The starting design is a 112-residue nanobody, and the model cannot place it with confidence anywhere on its target, a thermonuclease family protein from Roseobacteraceae. All structures here are predictions, and every verdict on binding comes from scoring their interfaces, with nothing measured.

Target: MIELATMLKLFYQMQKLAALAGLLVTIGTASATAGTLRPEQIRVIDGDTIEVDGQSYRLVGYDTPETYFAQCDFELALGTAATERLENLIAGGPLIELKKMPGLDRYNRKLGRLFVGRRNVSEILISENLARPYSGGRRAGWCE

Starting nanobody: EVQLVESGGGLVQAGGSLRLSCVASGISVSDGVFAWYRQPPGNERDWVATIVNITLLYADSVKGRFTVSRDNAKNTLYLQMNSLEPEDTATYYCWDNRENIWGQGTLVTVSS

Folding the sequences together gives this model.
């Protein structure tokens, strides 16, 4: 036989667990808000380059086909698709984080990693075949 | 060994339609970047269309007339060509970006 007071205690404990879970999620999101951006703060230059606060960032870990300097129509088309995909990820994602990294590249751009919904955009674009892994050195071409 | 084999070319009247096939072996069409190119007589190869994941890309000259697709069960890429024009006359090639492999080509001739 279950007393009303016992059921109320169980119900209260369940609500405390939900509140604690909610608080933990809030604490986790607070820790993840460092460097959080709104979509309108980001200008996409191409599939691996963005501008934030007047500063260009090369997004590290991947390489997308060129647009302006494309060497063939295939490269231009694929590079445009990669650029549009990055724009769509940024526009659709409620949680955009730029992890800034030390150093500059040869074009005086800052370095960073961009996350949308806690997913690294490099991994998304590589998995969608809009980009290749890249860690420096000679780039493979996109044209035959 | 990776191979791509095109088929479905032929002679067709302007305004007509053709469907080209590209059967792959040694590689899956469900993954990667695959494209159709064409080489008009006496000219360089021109990019026509690309399929990458679920994204379809087309050269401006064929948008709205050509459609690229794939059948994963048959490991085959398709190029549906509608409203054909004499300037579409070319040898059509299937290309795989990962291995940089070309098919042998299939000739399409569009007569006035």
């Amino acid at each position: 036989m279950i007393e009303l007071a016992t059921m109320l205690k169980l119900f209260y404990q369940m609500q405390k667990l939900a509140a604690l879970a909610g608080l933990l999620v809030t604490i986790g999101t607070a820790s993840a808000t460092a460097g959080t951006l709104r979509p309108e703060q980001i200008r996409v230059i191409d599939g691996d380059t963005i501008e934030v606060d007047g500063q260009s960032y090369r997004l590290v870990g991947y390489d997308t086909p060129e647009t302006y300097f494309a060497q063939c129509d295939f490269e231009l088309a694929l590079g445009t698709a990669a650029t549009e995909r990055l724009e769509n990820l940024i526009a659709g994602g409620p949680l955009i984080e730029l992890k800034k990294m030390p150093g500059l590249d040869r074009y005086n751009r800052k370095l960073g990693r961009l996350f949308v919904g806690r997913r690294n955009v490099s991994e998304i674009l590589i998995s969608e075949n809009l980009a290749r892994p890249y860690s420096g050195g000679r780039r493979a071409g996109w044209c035959e | 060994e990776v191979q791509l084999v095109e088929s479905g070319g032929g002679l067709v009247q302007a305004g007509g339609s053709l469907r080209l096939s590209c059967v792959a072996s040694g590689i899956s069409v469900s993954d990667g970047v695959f494209a159709w190119y064409r080489q008009p007589p006496g000219n360089e190869r021109d990019w026509v269309a690309t399929i990458v994941n679920i994204t379809l890309l087309y050269a401006d000259s064929v948008k709205g007339r050509f459609t690229v697709s794939r059948d994963n069960a048959k490991n085959t890429l398709y190029l549906q060509m509608n409203s054909l024009e004499p300037e579409d006359t070319a040898t059509y090639y299937c290309w795989d970006n990962r291995e940089n492999i070309w098919g042998q080509g299939t000739l399409v001739t569009v007569s006035s």

Residues are numbered sequentially along each chain, without an antibody numbering scheme. Each trial mutates the template, the best nanobody so far, and is compared with it.

Trial 1. What do G32V in CDR1, V52I in CDR2 and N97Q in CDR3 do together? Each enlarges a residue with no reliable contacts.

Result: Computed binding goes down, and the pose is still uncertain. No single mutation can be blamed, and the template stays.

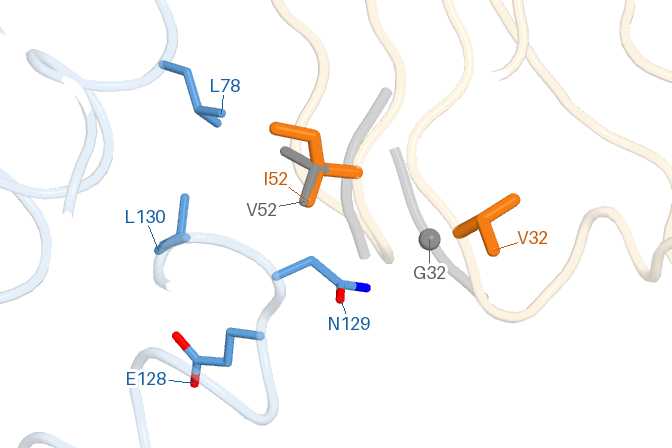
V52I and G32V are shown with target L78, E128, N129 and L130, with old side chains gray, new ones orange and target residues blue. Each close-up shows one of several predicted models, with close polar atoms joined by dashes; the text goes by what most predictions agree on, which may be fewer bonds.

Trial 2. What if N53D turns a CDR2 amide, with no known partner, into an acid?

Result: The mutant is inferior by the score and is dropped. Shape hardly changes, so the negative charge may be the cost, though no dependable pose confirms this.

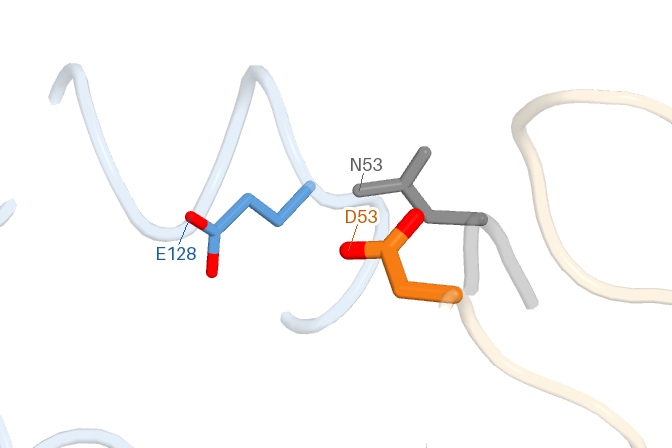
N53D is shown with target E128.

Trial 3. How does L57M fare? It swaps a branched CDR2 leucine, whose contacts are unresolved, for flexible methionine.

Result: By the model, this nanobody is less likely to bind. Its placement remains unclear, so contacts offer no explanation. L57 stays.

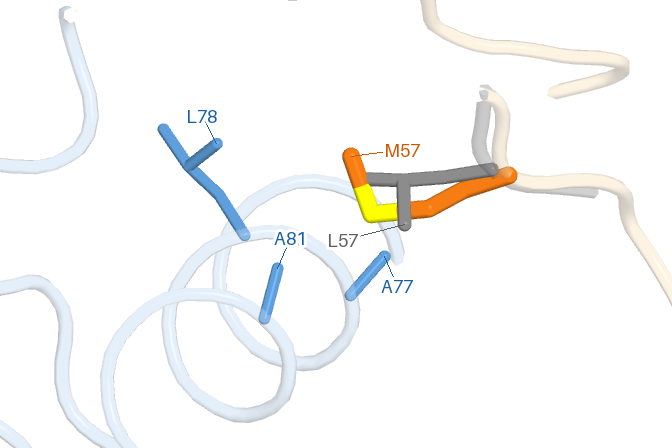
L57M is shown with target A77, L78 and A81.

Trial 4. What follows from T50D, which puts a charge on a small CDR2 residue with no established contact?

Result: Computed binding falls, and T50 is kept. Aspartate is costly to take out of water, which could matter here, but the pose is too uncertain to tell.

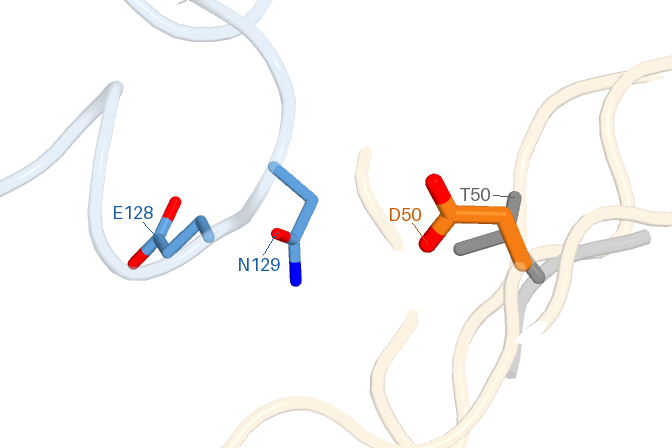
T50D is shown with target E128 and N129, the old binder laid onto the new pose.

Trial 5. What does W95Y do in CDR3? A tryptophan with no assigned partner becomes a smaller aromatic.

Result: The score is about level, and the template keeps W95. Neither version docks convincingly, so the tie says little about which ring suits the target.

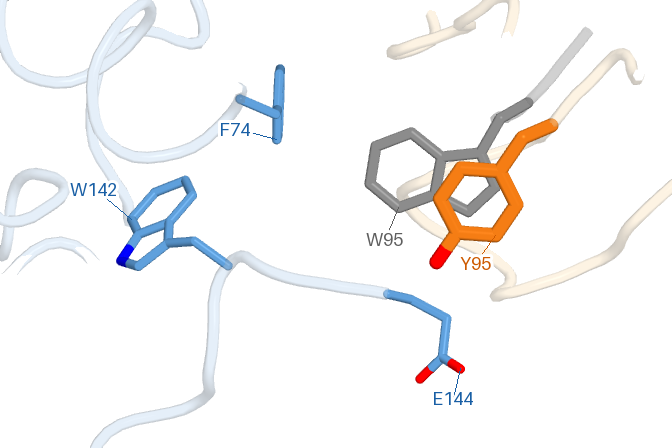
W95Y is shown with target F74, W142 and E144.

Trial 6. What happens with V52K, a long, positive side chain in place of a CDR2 valine whose contacts are unknown?

Result: The mutant is less likely to bind, by the model, and is set aside. Both replacements tried here are larger than valine, but without a trustworthy pose, crowding is only a guess.

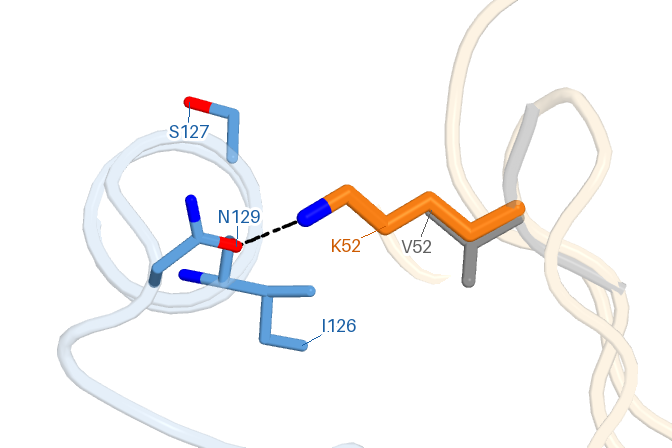
V52K is shown with target I126, S127 and N129, the old binder laid onto the new pose.

Trial 7. What comes of N97H, which replaces a CDR3 amide lacking a defined partner with an imidazole ring?

Result: Computed binding goes up sharply, and this becomes the template. The nanobody now has a confident pose, with H97 against target F74 and W142. A flat ring probably fits these aromatic residues in a way that an amide cannot.

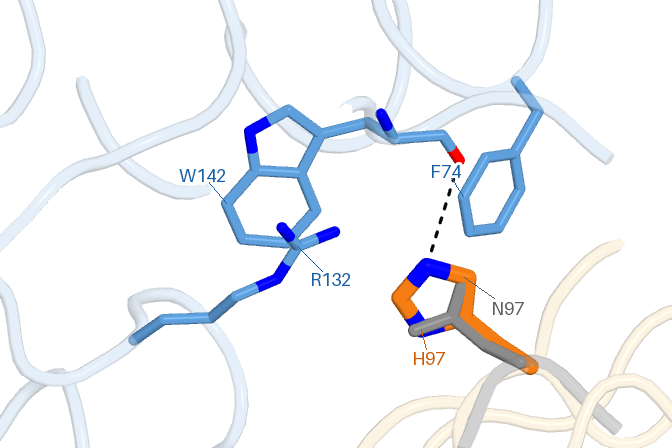
N97H is shown with target F74, R132 and W142.

Trial 8. What is the effect of L57I in CDR2? The leucine rests on A77, L78 and A81 of a target helix.

Result: Isoleucine is inferior by the score, so L57 remains. I57 keeps A77 and L78 but loses A81. Since methionine also did worse, this nonpolar patch seems to favor leucine's particular shape.

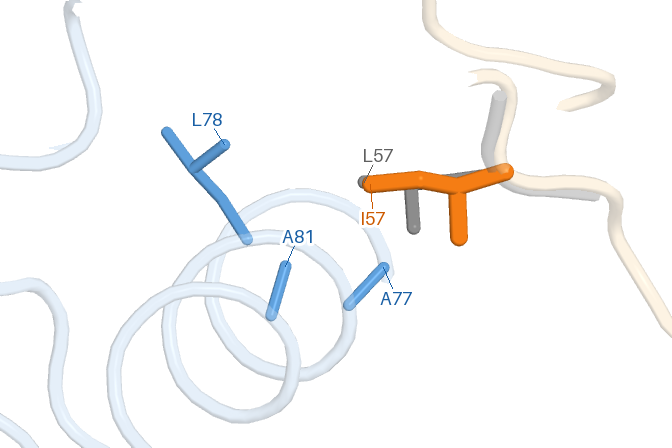
L57I is shown with target A77, L78 and A81.

Trial 9. What if D31N removes the charge from a CDR1 aspartate that only grazes target N129?

Result: Computed binding is essentially unchanged, as is the template. N31 makes the same faint contact, suggesting that charge matters little at this edge of the interface.

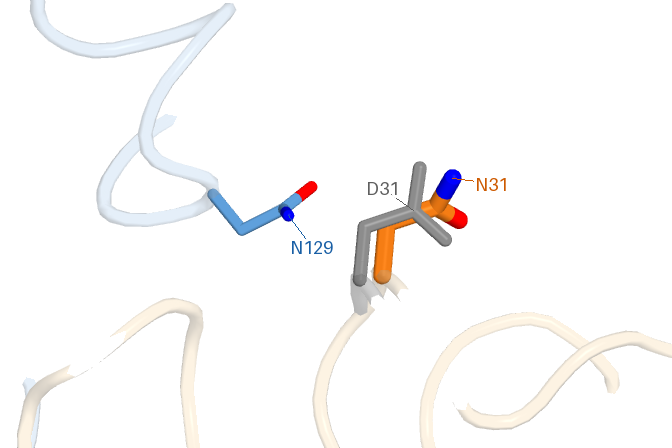
D31N is shown with target N129.

Trial 10. How does V33M play out? This CDR1 valine sits against target F74 and N129.

Result: The model finds the mutant far less likely to bind, and V33 is retained. The pose becomes unreliable again. Valine probably fills a tight space that cannot take the longer methionine.

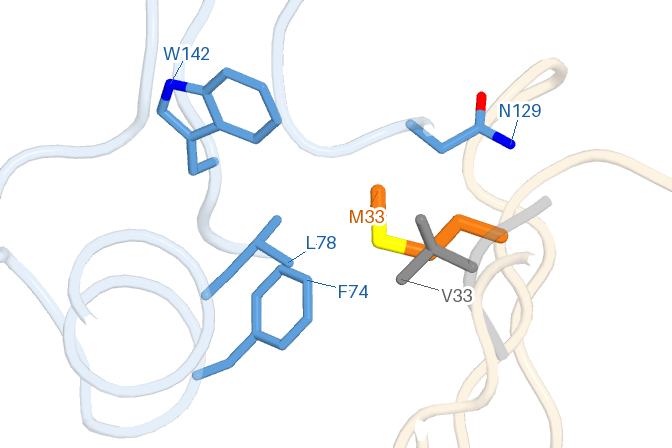
V33M is shown with target F74, L78, N129 and W142.

Trial 11. What does H97E do? It puts an acid in place of the CDR3 ring lying against target F74 and W142.

Result: Computed binding drops steeply, so H97 stays. The model can no longer settle on a pose. Asparagine, glutamine and glutamate have now all appeared here without one, which points to the ring as the useful feature.

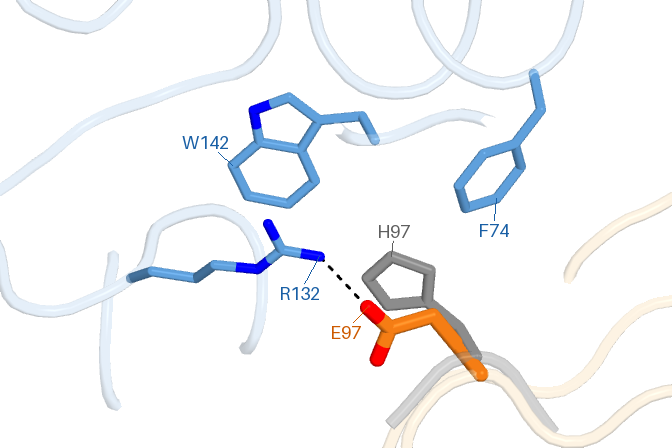
H97E is shown with target F74, R132 and W142.

Trial 12. What about T55I in CDR2, where threonine just brushes target A81?

Result: The mutant is far superior by the score and takes over as the template. I55 lies against target L130, while nanobody V33 loses its contact with target N129. Burying isoleucine against leucine probably gains much more than that shift costs.

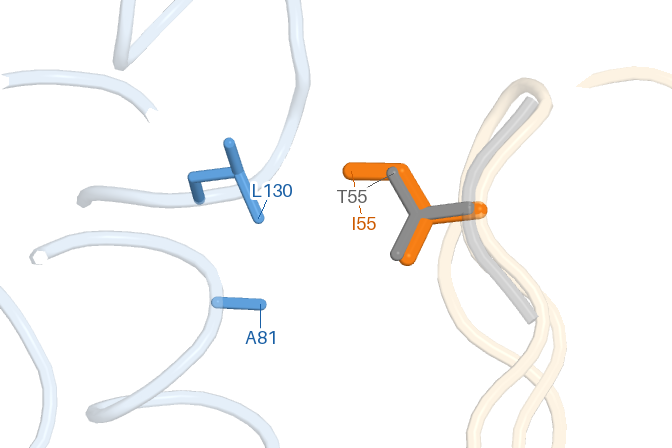
T55I is shown with target A81 and L130.

Trial 13. What happens when G32Y adds a large aromatic to CDR1, where glycine makes only glancing contact with target N129?

Result: Computed binding goes down a long way, and G32 is kept. Y32 still only skims N129, and the backbone of nanobody D31 gains a hydrogen bond to that residue. These contacts do not explain the loss; perhaps the loop needs glycine's small size or backbone freedom.

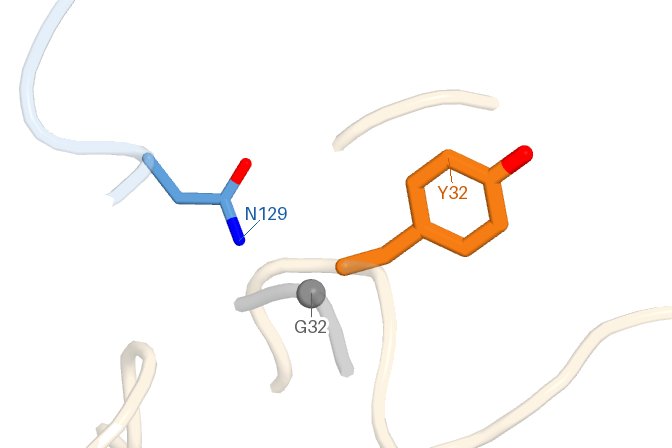
G32Y is shown with target N129.

Trial 14. What does F34W change? It enlarges a CDR1 aromatic that has no consistent contact with the target.

Result: By the model, binding is about as likely as before, and the template holds. W34 finds no lasting partner either, so this side chain probably lies outside the interface.

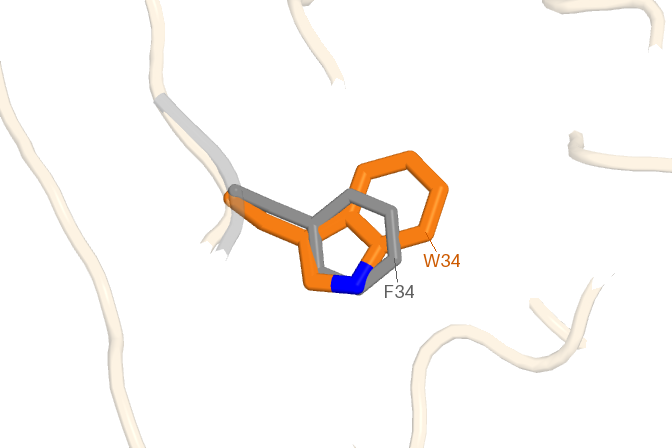
F34W is shown with the old binder laid onto the new pose and no target residue close enough to draw.

Trial 15. How do G32T, T50N and N100E act together? G32 in CDR1 grazes target N129, T50 in CDR2 rests on F74, and N100 in CDR3 hydrogen-bonds to E144.

Result: The combination is far inferior by the score and is discarded. The pose dissolves into uncertainty. Threonine may constrain CDR1, asparagine lacks threonine's methyl group for contact with F74, and glutamate could repel E144, but the trial cannot separate these effects.

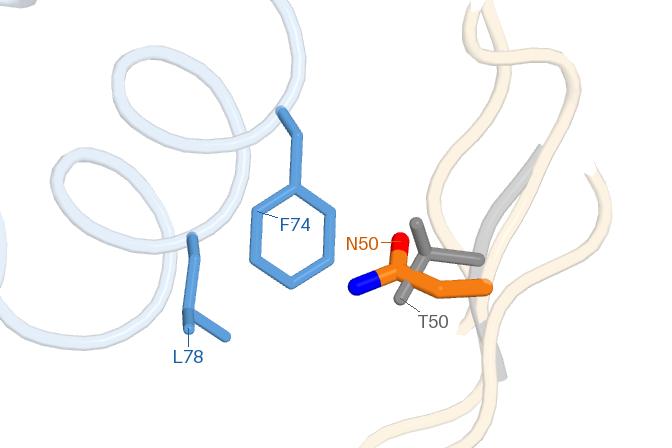
T50N is shown with target F74 and L78.

Trial 16. What follows from R98Q, a neutral amide in place of a CDR3 arginine with no stable target contact?

Result: This nanobody is more likely to bind, by the model, and is the new template. Q98 hydrogen-bonds to target N129, and nanobody A35 comes to rest on F74. The shorter side chain seems well placed to pair amide with amide, perhaps seating the neighboring loops more closely.

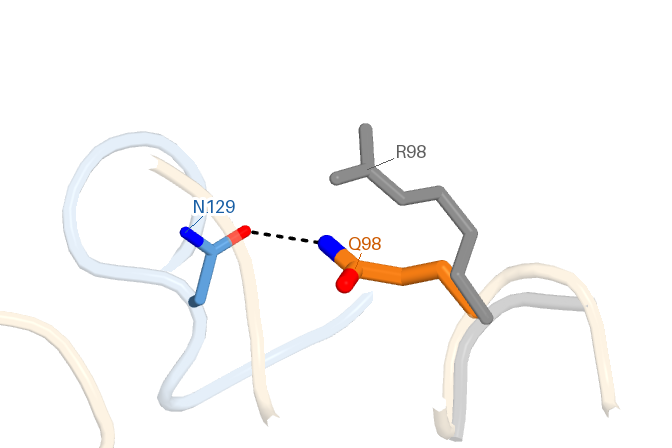
R98Q is shown with target N129.

Trial 17. What do D31T in CDR1, N53G in CDR2 and E99R in CDR3 do together? D31 lightly touches target N129, N53 lightly touches E128, and E99 has no regular partner.

Result: Computed binding goes up, and all three mutations enter the template. None of the new residues holds a contact with the target, so contacts do not account for the gain. A more positive nanobody may suit a site bearing D73, E128 and E144, but no single mutation can take the credit.

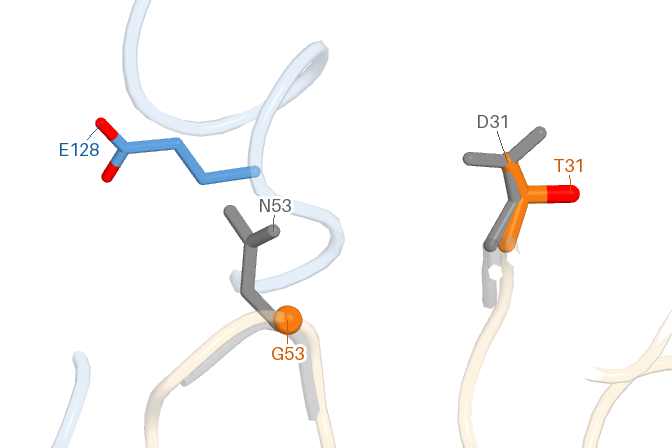
N53G and D31T are shown with target E128.

The best design overall is the one from trial 17, carrying D31T, N53G, T55I, N97H, R98Q and E99R. It is far superior to the start by the score, and its predicted interface is confident.

Final nanobody: EVQLVESGGGLVQAGGSLRLSCVASGISVSTGVFAWYRQPPGNERDWVATIVGIILLYADSVKGRFTVSRDNAKNTLYLQMNSLEPEDTATYYCWDHQRNIWGQGTLVTVSS

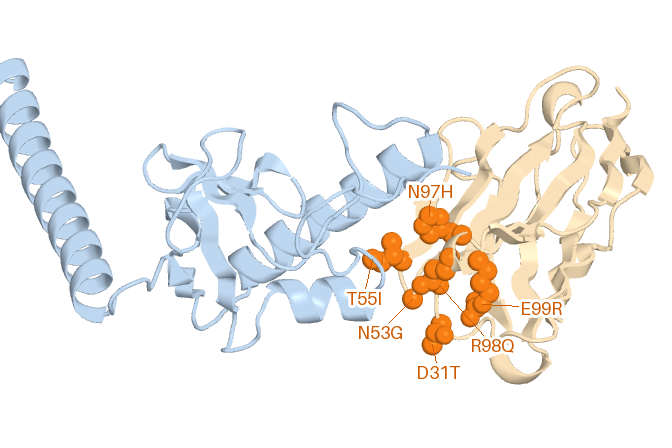
The whole final complex is shown with the target pale blue, the binder pale orange and the side chains that differ from the start as orange spheres.

What does this target want from a binder? The predictions favor a close, mostly nonpolar fit around target F74, which meets nanobody V33, A35, W47, T50, W95 and H97. At position 97 they favor histidine: in the final model its ring lies against target F74 and W142 and hydrogen-bonds to R132 and the W142 backbone. Position 33 appears to need a compact side chain such as valine, which again touches target N129 in this model.

In CDR2, the predictions favor branched hydrophobic residues: I55 on target L130, V52 on N129 and L130, and L57 along the helix at A77, L78 and A81. A neutral amide at position 98 supplies a hydrogen bond to target N129. Tryptophans complete the surface, with framework W47 reaching target D73 and A77, W95 reaching C143 and E144, and framework W102 also meeting E144.

The predictions argue against a longer side chain at 33, an acid at 97, bulk at 32, and even conservative swaps at 57. Acids at 50 and 53 and lysine at 52 also fare worse, though they were tested only while the pose was uncertain. Positions 31 and 34 look tolerant of the similar residues tried there.